Editing a minibinder against ferredoxin-thioredoxin reductase

The target is ferredoxin-thioredoxin reductase, or possibly one domain of it: MASFEIMIASQPSCQQCRSSKRYLAKNGTPYLETKYKDDSTAQAIAAANNYTAAPVCYVIDKRTGGTLAHWCGFNMFKLRQWVNNYKEEAAR

The starting design is an 86-residue helical minibinder: SYEELLRWIEEWLRALFESEDLDDDERRFLATFMRFFRLAQRLARRARDNGDDEGLEREVREFIEEMAEFMEEFMEELEERRREER

Modelled complex:
């Protein structure tokens, strides 16, 4: 069980959302999907960072509830970073 | 060669980006992907020019190959959706 949770706050008809989820799924990396309109955390992050592209993604520390990282849109560097972080924890 | 692979991928992405078959949402995805691909190429070039971190050069090269594979899968997904459209 990983120490963090990857959250994807998605919108309808969104290729960047589909591609983000596909990347994580292809790499066996668990994530939770929310609807952006129902996700006040994603909305706060988007407002604070002027994010204008979907999805809004964020990573939660399961022990503290704190946000470890966030981004918007399809960001293959961030996705790869957190896939690798997951694999490192799973290999322990 | 690796350099030939990079040129092929860049030309392929550019041709796809200019295709008339993409909607605005798909174009935004490709524009984002092209930006990250070019950034990865710059990192690979910098690692090679410095010659002081062979591990970094290998890691960036592997990432670029992963990007190419992901784009092929995206193209397959796109073609499947096009066949299902009415």
């Amino acid at each position: 069980m990983a120490s963090f949770e990857i959250m994807i706050a998605s919108q309808p008809s969104c290729q960047q959302c589909r591609s983000s989820k596909r990347y994580l799924a292809k790499n066996g990396t668990p994530y939770l999907e929310t609807k952006y309109k129902d996700d006040s955390t994603a909305q706060a992050i988007a407002a604070a960072n002027n994010y204008t592209a979907a999805p809004v993604c964020y990573v939660i520390d399961k022990r503290t509830g704190g946000t470890l990282a966030h981004w918007c849109g399809f960001n293959m560097f961030k996705l790869r970073q957190w896939v690798n972080n997951y694999k490192e924890e799973a290999a322990r | 060669s690796y350099e030939e692979l990079l040129r092929w991928i860049e030309e392929w992405l550019r041709a796809l980006f200019e295709s008339e078959d993409l909607d605005d949402d798909e174009r935004r995805f490709l524009a984002t992907f092209m930006r990250f691909f070019r950034l990865a190429q710059r990192l690979a070039r910098r690692a090679r020019d410095n010659g002081d971190d062979e591990g970094l050069e290998r890691e960036v090269r592997e990432f670029i190959e992963e990007m190419a594979e992901f784009m092929e899968e995206f193209m397959e997904e796109l073609e499947e959706r096009r066949r299902e459209e009415r």

The site has two neighbouring patches. One is largely polar and positive, running from the target's loop residues Ser13 and Cys14 into a helix bearing Gln15, Gln16, Arg18, Ser19, Arg22, Tyr23 and Lys26. The other is more hydrophobic, with Phe74 and Asn75 in a loop and Met76, Phe77 and Arg80 in the following helix. The binder meets both with its helices 2 and 3.

All structures and effects here come from comparing computed predictions, and none is measured. Each variant is made from the working design, the best so far, and judged against it.

Provided F36D is present, the binder's hold on the target is predicted to tighten greatly. Phe36, in helix 2, lies against the target's Asn75 and Phe77. Asp36 keeps the Phe77 contact and hydrogen-bonds to the backbone of target Met76, while the binder's Arg35 gains a bond to the backbone of target Phe74. A short carboxylate suits the exposed amide groups at the start of a helix, which may explain the gain. This variant becomes the working design.

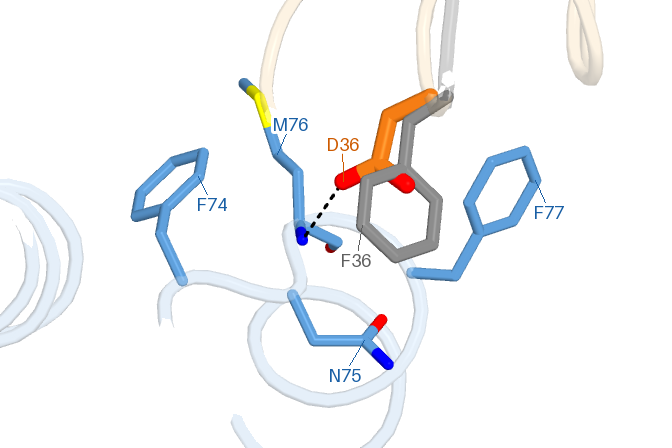
F36D beside target Phe74, Asn75, Met76 and Phe77, with the old side chain gray, the new one orange and the target's residues blue. Only one of the repeated predictions is pictured each time, with dashes for its possible hydrogen bonds; a bond that most other predictions lack is treated as absent in the text.

With S19L in place, the binder appears in the prediction to fall far short of the working design. Neither serine nor leucine at this loop position touches the target steadily. Yet the binder's Asp25 loses its salt bridge to target Arg18, and its Glu66 and Phe70 leave target Met76. Perhaps the loop helps position the helices.

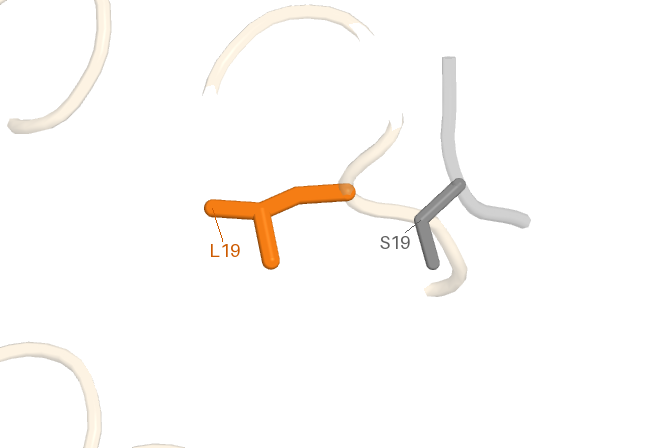
S19L, with the old binder laid onto the new pose and no target residue near enough to draw.

Together, F29L, D36E and R81F leave the binder much weaker by prediction. Beforehand, Phe29 in helix 2 covers target Gln15, Gln16, Ser19 and Phe74, Asp36 makes its backbone bond, and Arg81 in helix 3 bonds to target Gln15. The variant has no reliable placement on the target, so its contacts cannot be read and no single edit can be blamed.

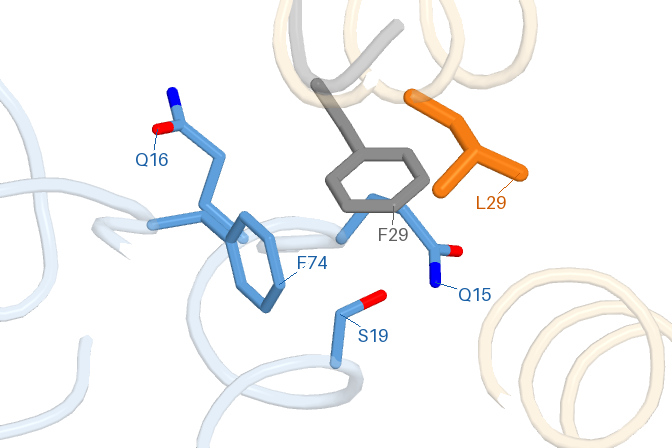
F29L laid onto the earlier design's pose, with target Gln15, Gln16, Ser19 and Phe74.

What E59K does to predicted binding is weaken it. Glu59, in helix 3, forms a salt bridge with target Arg80, which lysine only grazes. The backbone bonds made by the binder's Arg35 and Asp36 vanish too, as does its Leu43 contact with target Phe77. Repulsion between positive charges may unsettle this end of the interface.

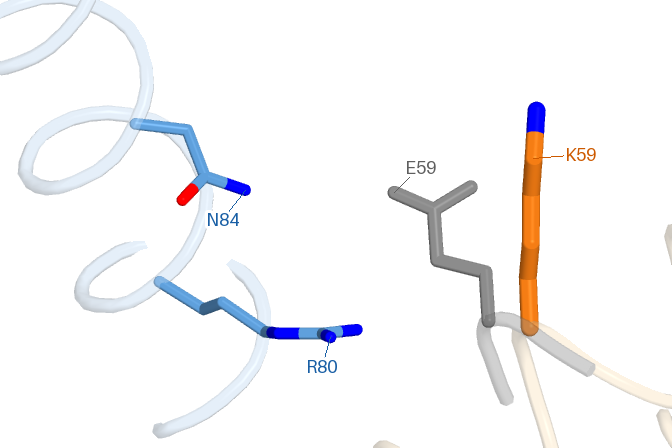
E59K with target Arg80 and Asn84.

Provided E77D is present, the modelled hold loosens sharply. Glu77, in helix 3, pairs with target Arg18 and Arg22. Aspartate keeps both pairings and adds a hydrogen bond to target Gln15. Elsewhere, however, the binder's Asp25, Arg35 and Phe70 lose their links to target Arg18, Phe74 and Met76, respectively. In this setting, the shorter side chain may pull the binder out of register.

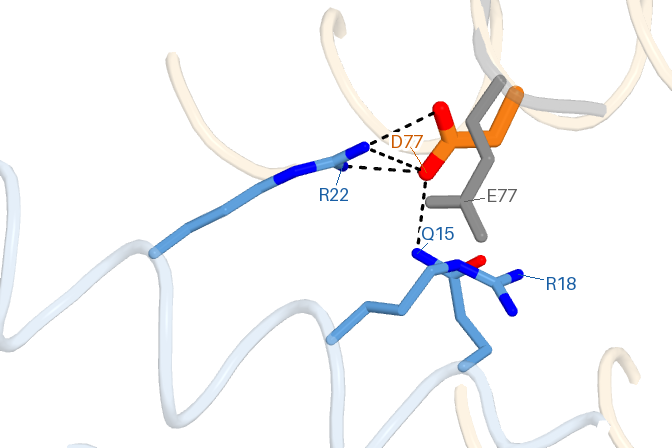
E77D with target Gln15, Arg18 and Arg22, the old binder laid onto the new pose.

With E26Y in place, the binder is expected to underperform the working design. Glu26, in helix 2, only brushes target Gln15, whereas tyrosine rests against it. Meanwhile the binder's Arg35 and Asp36 lose their backbone bonds and its Leu43 leaves target Phe77. Added bulk at one end seems to cost contacts at the other.

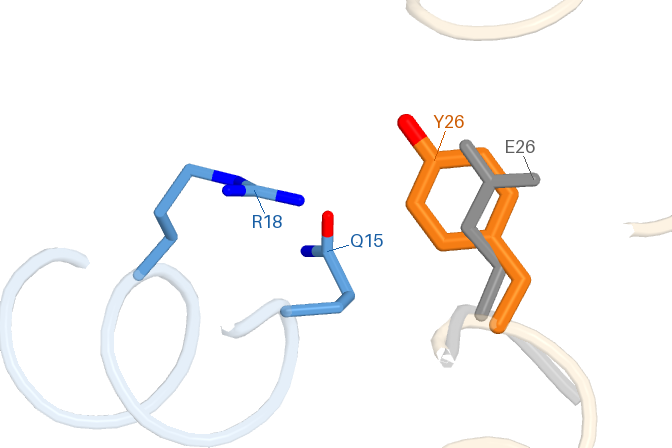
E26Y with target Gln15 and Arg18.

The helix 3 edits E59A, F63W and E73D leave a far weaker predicted binder. They remove the charge facing target Arg80, enlarge the ring lying on target Met76, Phe77 and Arg80, and shorten the acid paired with target Lys26. No dependable bound structure emerges. Tryptophan could crowd the interface, but its effect is not isolated.

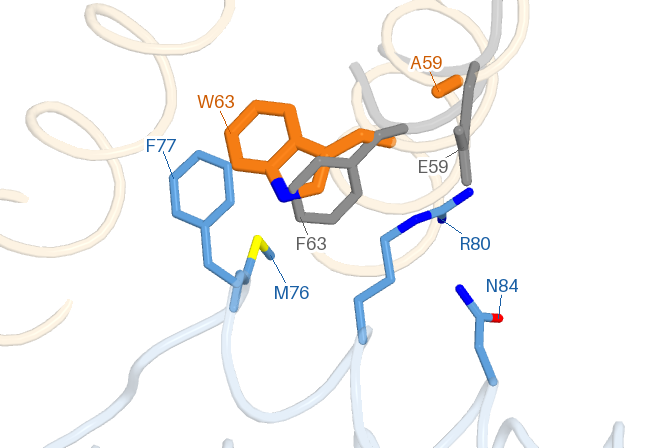
F63W and E59A with target Met76, Phe77, Arg80 and Asn84.

What E59Q does to computed binding is leave it about as is. Glutamine gives up the salt bridge and scarcely reaches target Arg80, while the binder's Phe33 settles against target Met76. The bridge thus seems dispensable, and the earlier trouble with lysine probably came from its positive charge. The working design is unchanged.

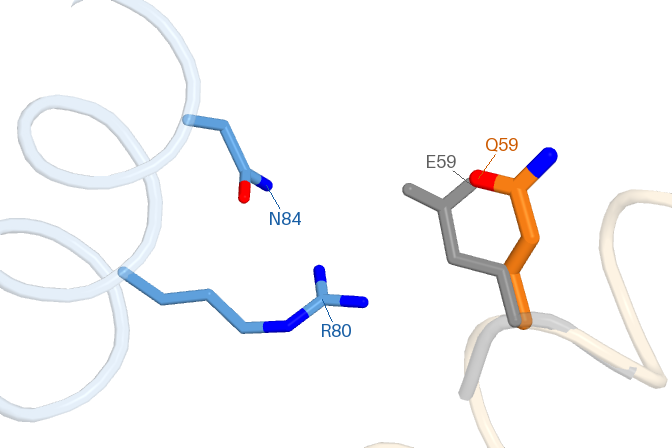
E59Q with target Arg80 and Asn84.

Provided L39Q, E73G and E77D are present together, the predicted hold tightens. Gln39, in helix 2, lies on target Phe77 as leucine did. Gly73 abandons the salt bridge to target Lys26 and just skims Arg22. Asp77 keeps target Arg22, drops Arg18, and both touches and hydrogen-bonds to Gln15, which the binder's Arg81 releases. Arg81 also no longer sits near the like charge of target Arg18.

E77D alone fared badly, so its effect evidently depends on its companions. Glycine one turn away may let aspartate sit differently, though no edit can be credited separately. All three join F36D in the working design.

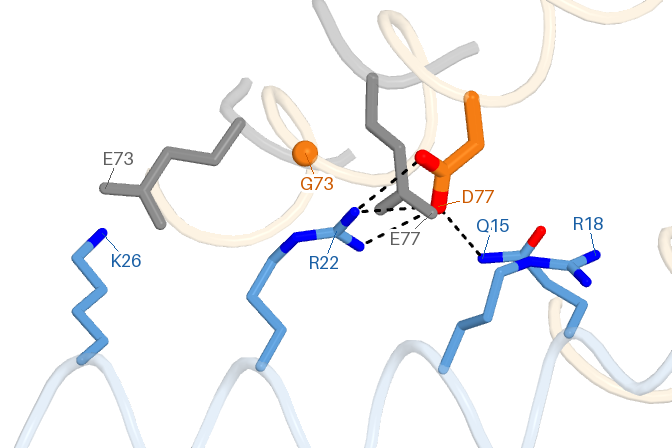
E77D and E73G with target Gln15, Arg18, Arg22 and Lys26.

With F63I in place, the binder appears to trail the working design in predicted binding. Phe63 spans target Met76, Phe77 and Arg80, but the smaller, branched isoleucine reaches none steadily. Helix 2 gains contacts around target Phe74 and Met76, while Glu66, Met67 and Phe70 in helix 3 each lose some packing. The ring probably helps seat helix 3.

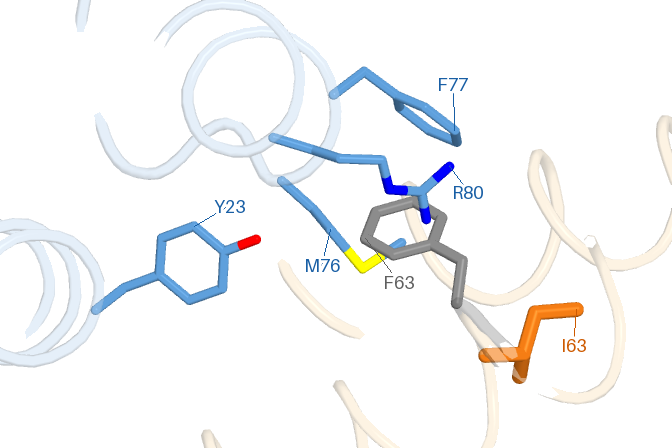
F63I with target Tyr23, Met76, Phe77 and Arg80.

D25S leaves the binder about equally good by prediction. Asp25, in helix 2, touches target Cys14 and Gln15, bonds to the Gln15 backbone and pairs with Arg18. Serine loses the packing and the salt bridge but bonds to the backbones of target Ser13 and Gln15. A small hydrogen-bonding group appears sufficient here, although the working design keeps aspartate.

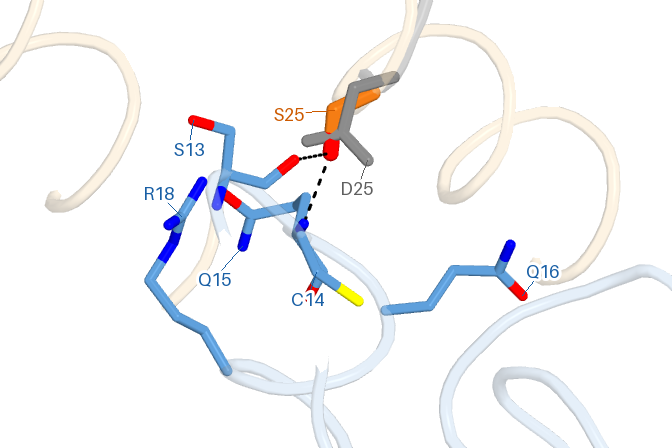
D25S with target Ser13, Cys14, Gln15, Gln16 and Arg18.

What E10R, L13I and E69D do to predicted binding is weaken it greatly. Positions 10 and 13, in helix 1, have no steady target contact before or after. In helix 3, Glu69 has none in the working design, and aspartate just brushes target Lys26. The binder's Phe70 loses target Met76, but the contacts do not reveal which edit matters.

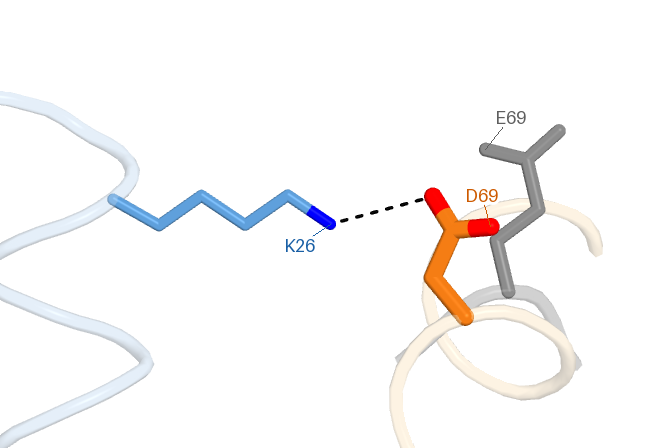
E69D with target Lys26.

Provided A68N is present, the hold is expected to loosen markedly. Neither residue at this helix 3 position contacts the target steadily. The binder's Phe70 slips off target Ser19, while its Glu66 and Asp77 gain salt bridges to target Arg80 and Arg18. Asparagine favors helices much less than alanine does, so the cost may lie in the binder's own fold.

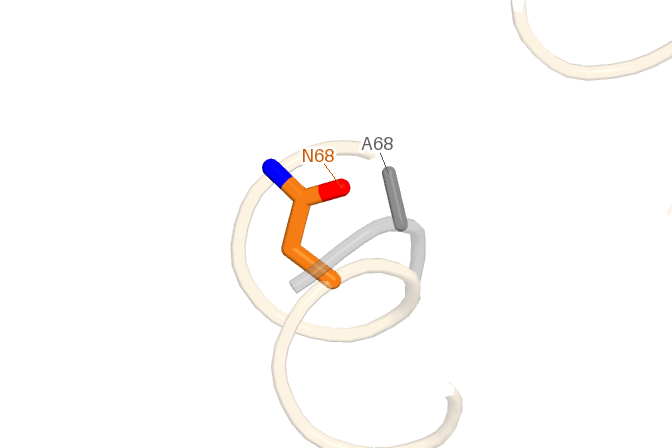
A68N, with no target residue near enough to draw.

With D53E in place, the binder is predicted to fall well behind the working design. This loop position makes no steady target contact with either acid, and no contacts change elsewhere. The interface does not explain the result.

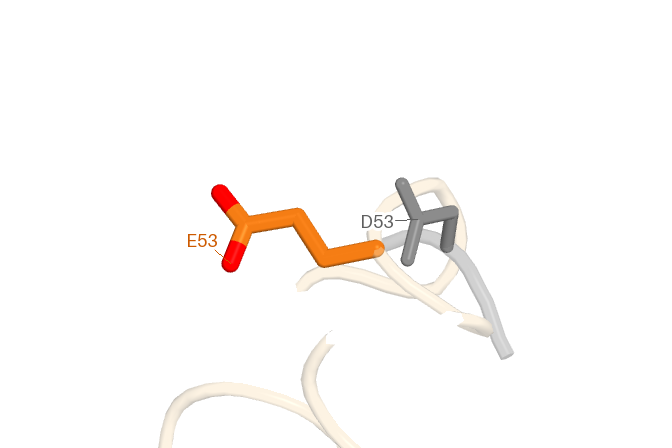
D53E, with no target residue within drawing range.

F33L leaves a much weaker binder in the prediction. Phe33, in helix 2, only skims target Phe74 and Met76, and leucine skims Phe74 alone. The binder's Phe70 comes away from target Arg22 and its Asp77 stops packing on target Gln15, while new salt bridges form to target Arg80 and Lys26. The ring may matter mainly by bracing its neighbours.

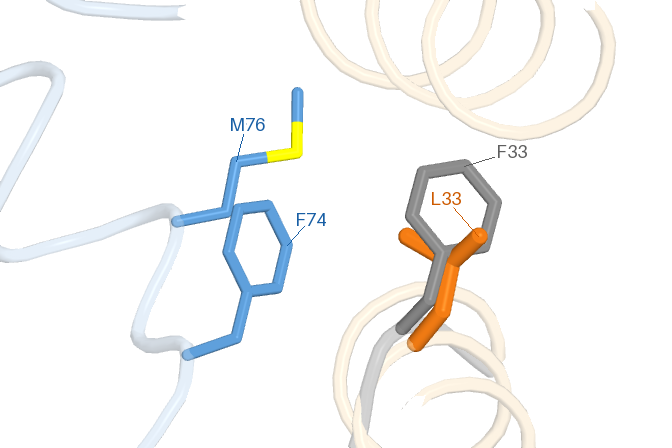
F33L with target Phe74 and Met76.

What F70W does to modelled binding is weaken it severely. Phe70, in helix 3, joins the two patches by touching target Ser19, Arg22, Tyr23, Phe74 and Met76. Tryptophan loses Arg22 and Met76, and the binder's Glu66 leaves Met76 as well. New polar links to target Gln16 and Arg80 do not compensate. The larger ring seems to fit this space poorly.

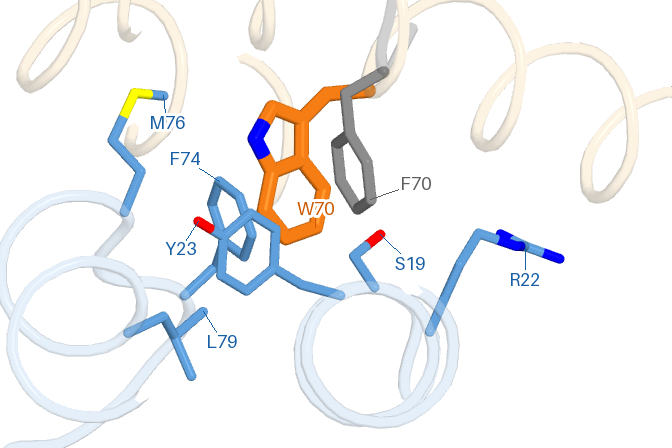
F70W with target Ser19, Arg22, Tyr23, Phe74, Met76 and Leu79.

Provided Q39W is present, the predicted hold slackens drastically. Gln39 rests on target Phe77, but with tryptophan the binder has no trustworthy placement. Both leucine and glutamine are accommodated here, so excess bulk is a plausible cause.

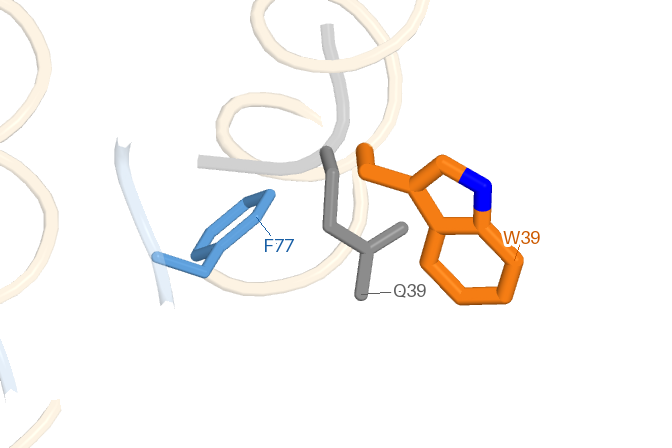
Q39W with target Phe77.

With F74H in place, the binder appears far worse than the working design in the prediction. The binder's Phe74, in helix 3, lies against target Gln15, as does histidine. However, the binder's Asp77 stops packing there, and its Arg81 returns to bond with Gln15, close to the positive target Arg18. The smaller, more polar ring may support this corner less well.

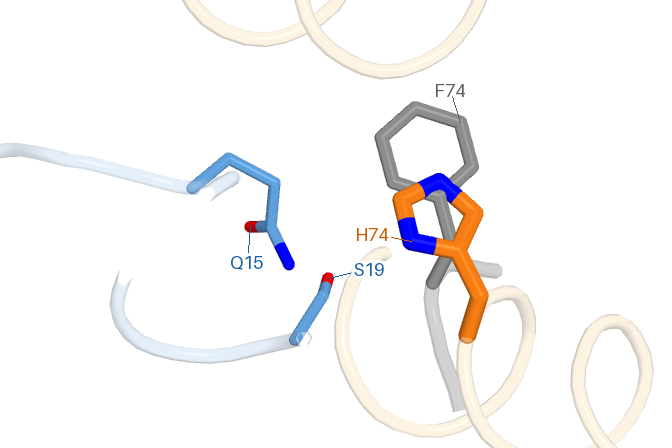
F74H with target Gln15 and Ser19.

D36E, L43M and F70W together leave the binder much weaker, as computed. Glu36 touches target Met76 but loses aspartate's backbone bond and Phe77 contact. Met43, in helix 2, gives up leucine's contact with target Phe77. Trp70 reaches target Leu79 and keeps Met76 but again loses Arg22. F70W alone already costs heavily, so the share of the other edits is unknown.

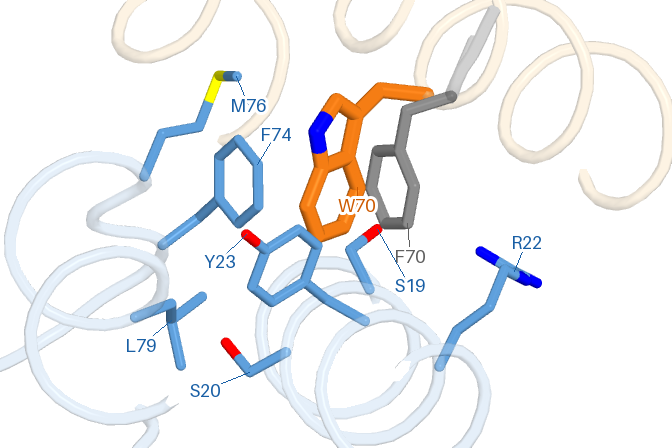
F70W with target Ser19, Ser20, Arg22, Tyr23, Phe74, Met76 and Leu79.

The best design overall carries F36D, L39Q, E73G and E77D. It is predicted to bind far better than the start, with a confidently modelled interface.

Its sequence is: SYEELLRWIEEWLRALFESEDLDDDERRFLATFMRDFRQAQRLARRARDNGDDEGLEREVREFIEEMAEFMEGFMEDLEERRREER

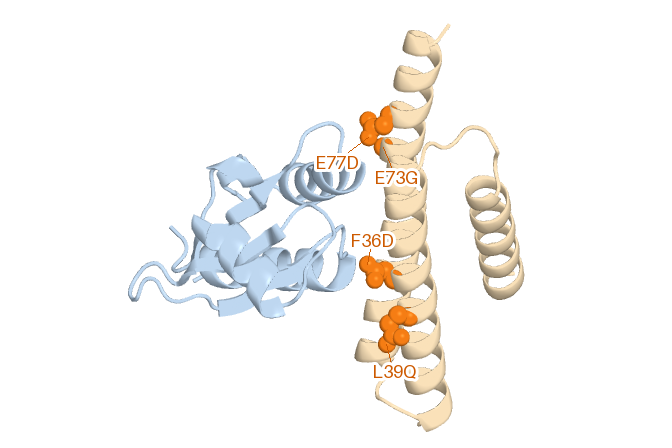
The final complex, with the target pale blue, the binder pale orange and the side chains that differ from the start as orange spheres.

The predictions favor a binder that combines fitted hydrophobic packing with short polar side chains. Aspartate at binder position 36, bonding to the target's Met76 backbone, gives the clearest gain. Phenylalanine is preferred to isoleucine at 63, over target Met76 and Phe77, and to tryptophan at 70, between the patches. The binder's Phe33 and Phe74 also resist the replacements tried. Its Phe29, Leu43, Glu66 and Met67 complete the packing, though none is tested alone.

At the edges, the predictions favor aspartate or serine at binder position 25 and glutamate or glutamine at 59. Aspartate at 77, facing target Gln15 and Arg22, is favored only in company with Gln39 and Gly73. They argue against lysine opposite target Arg80, large rings at binder positions 26 and 39, and casual edits to binder Ser19, Asp53 or Ala68 away from the interface. Extra salt bridges to target Arg80 appear repeatedly in variants predicted to be weaker, and are no substitute for packing and backbone hydrogen bonds.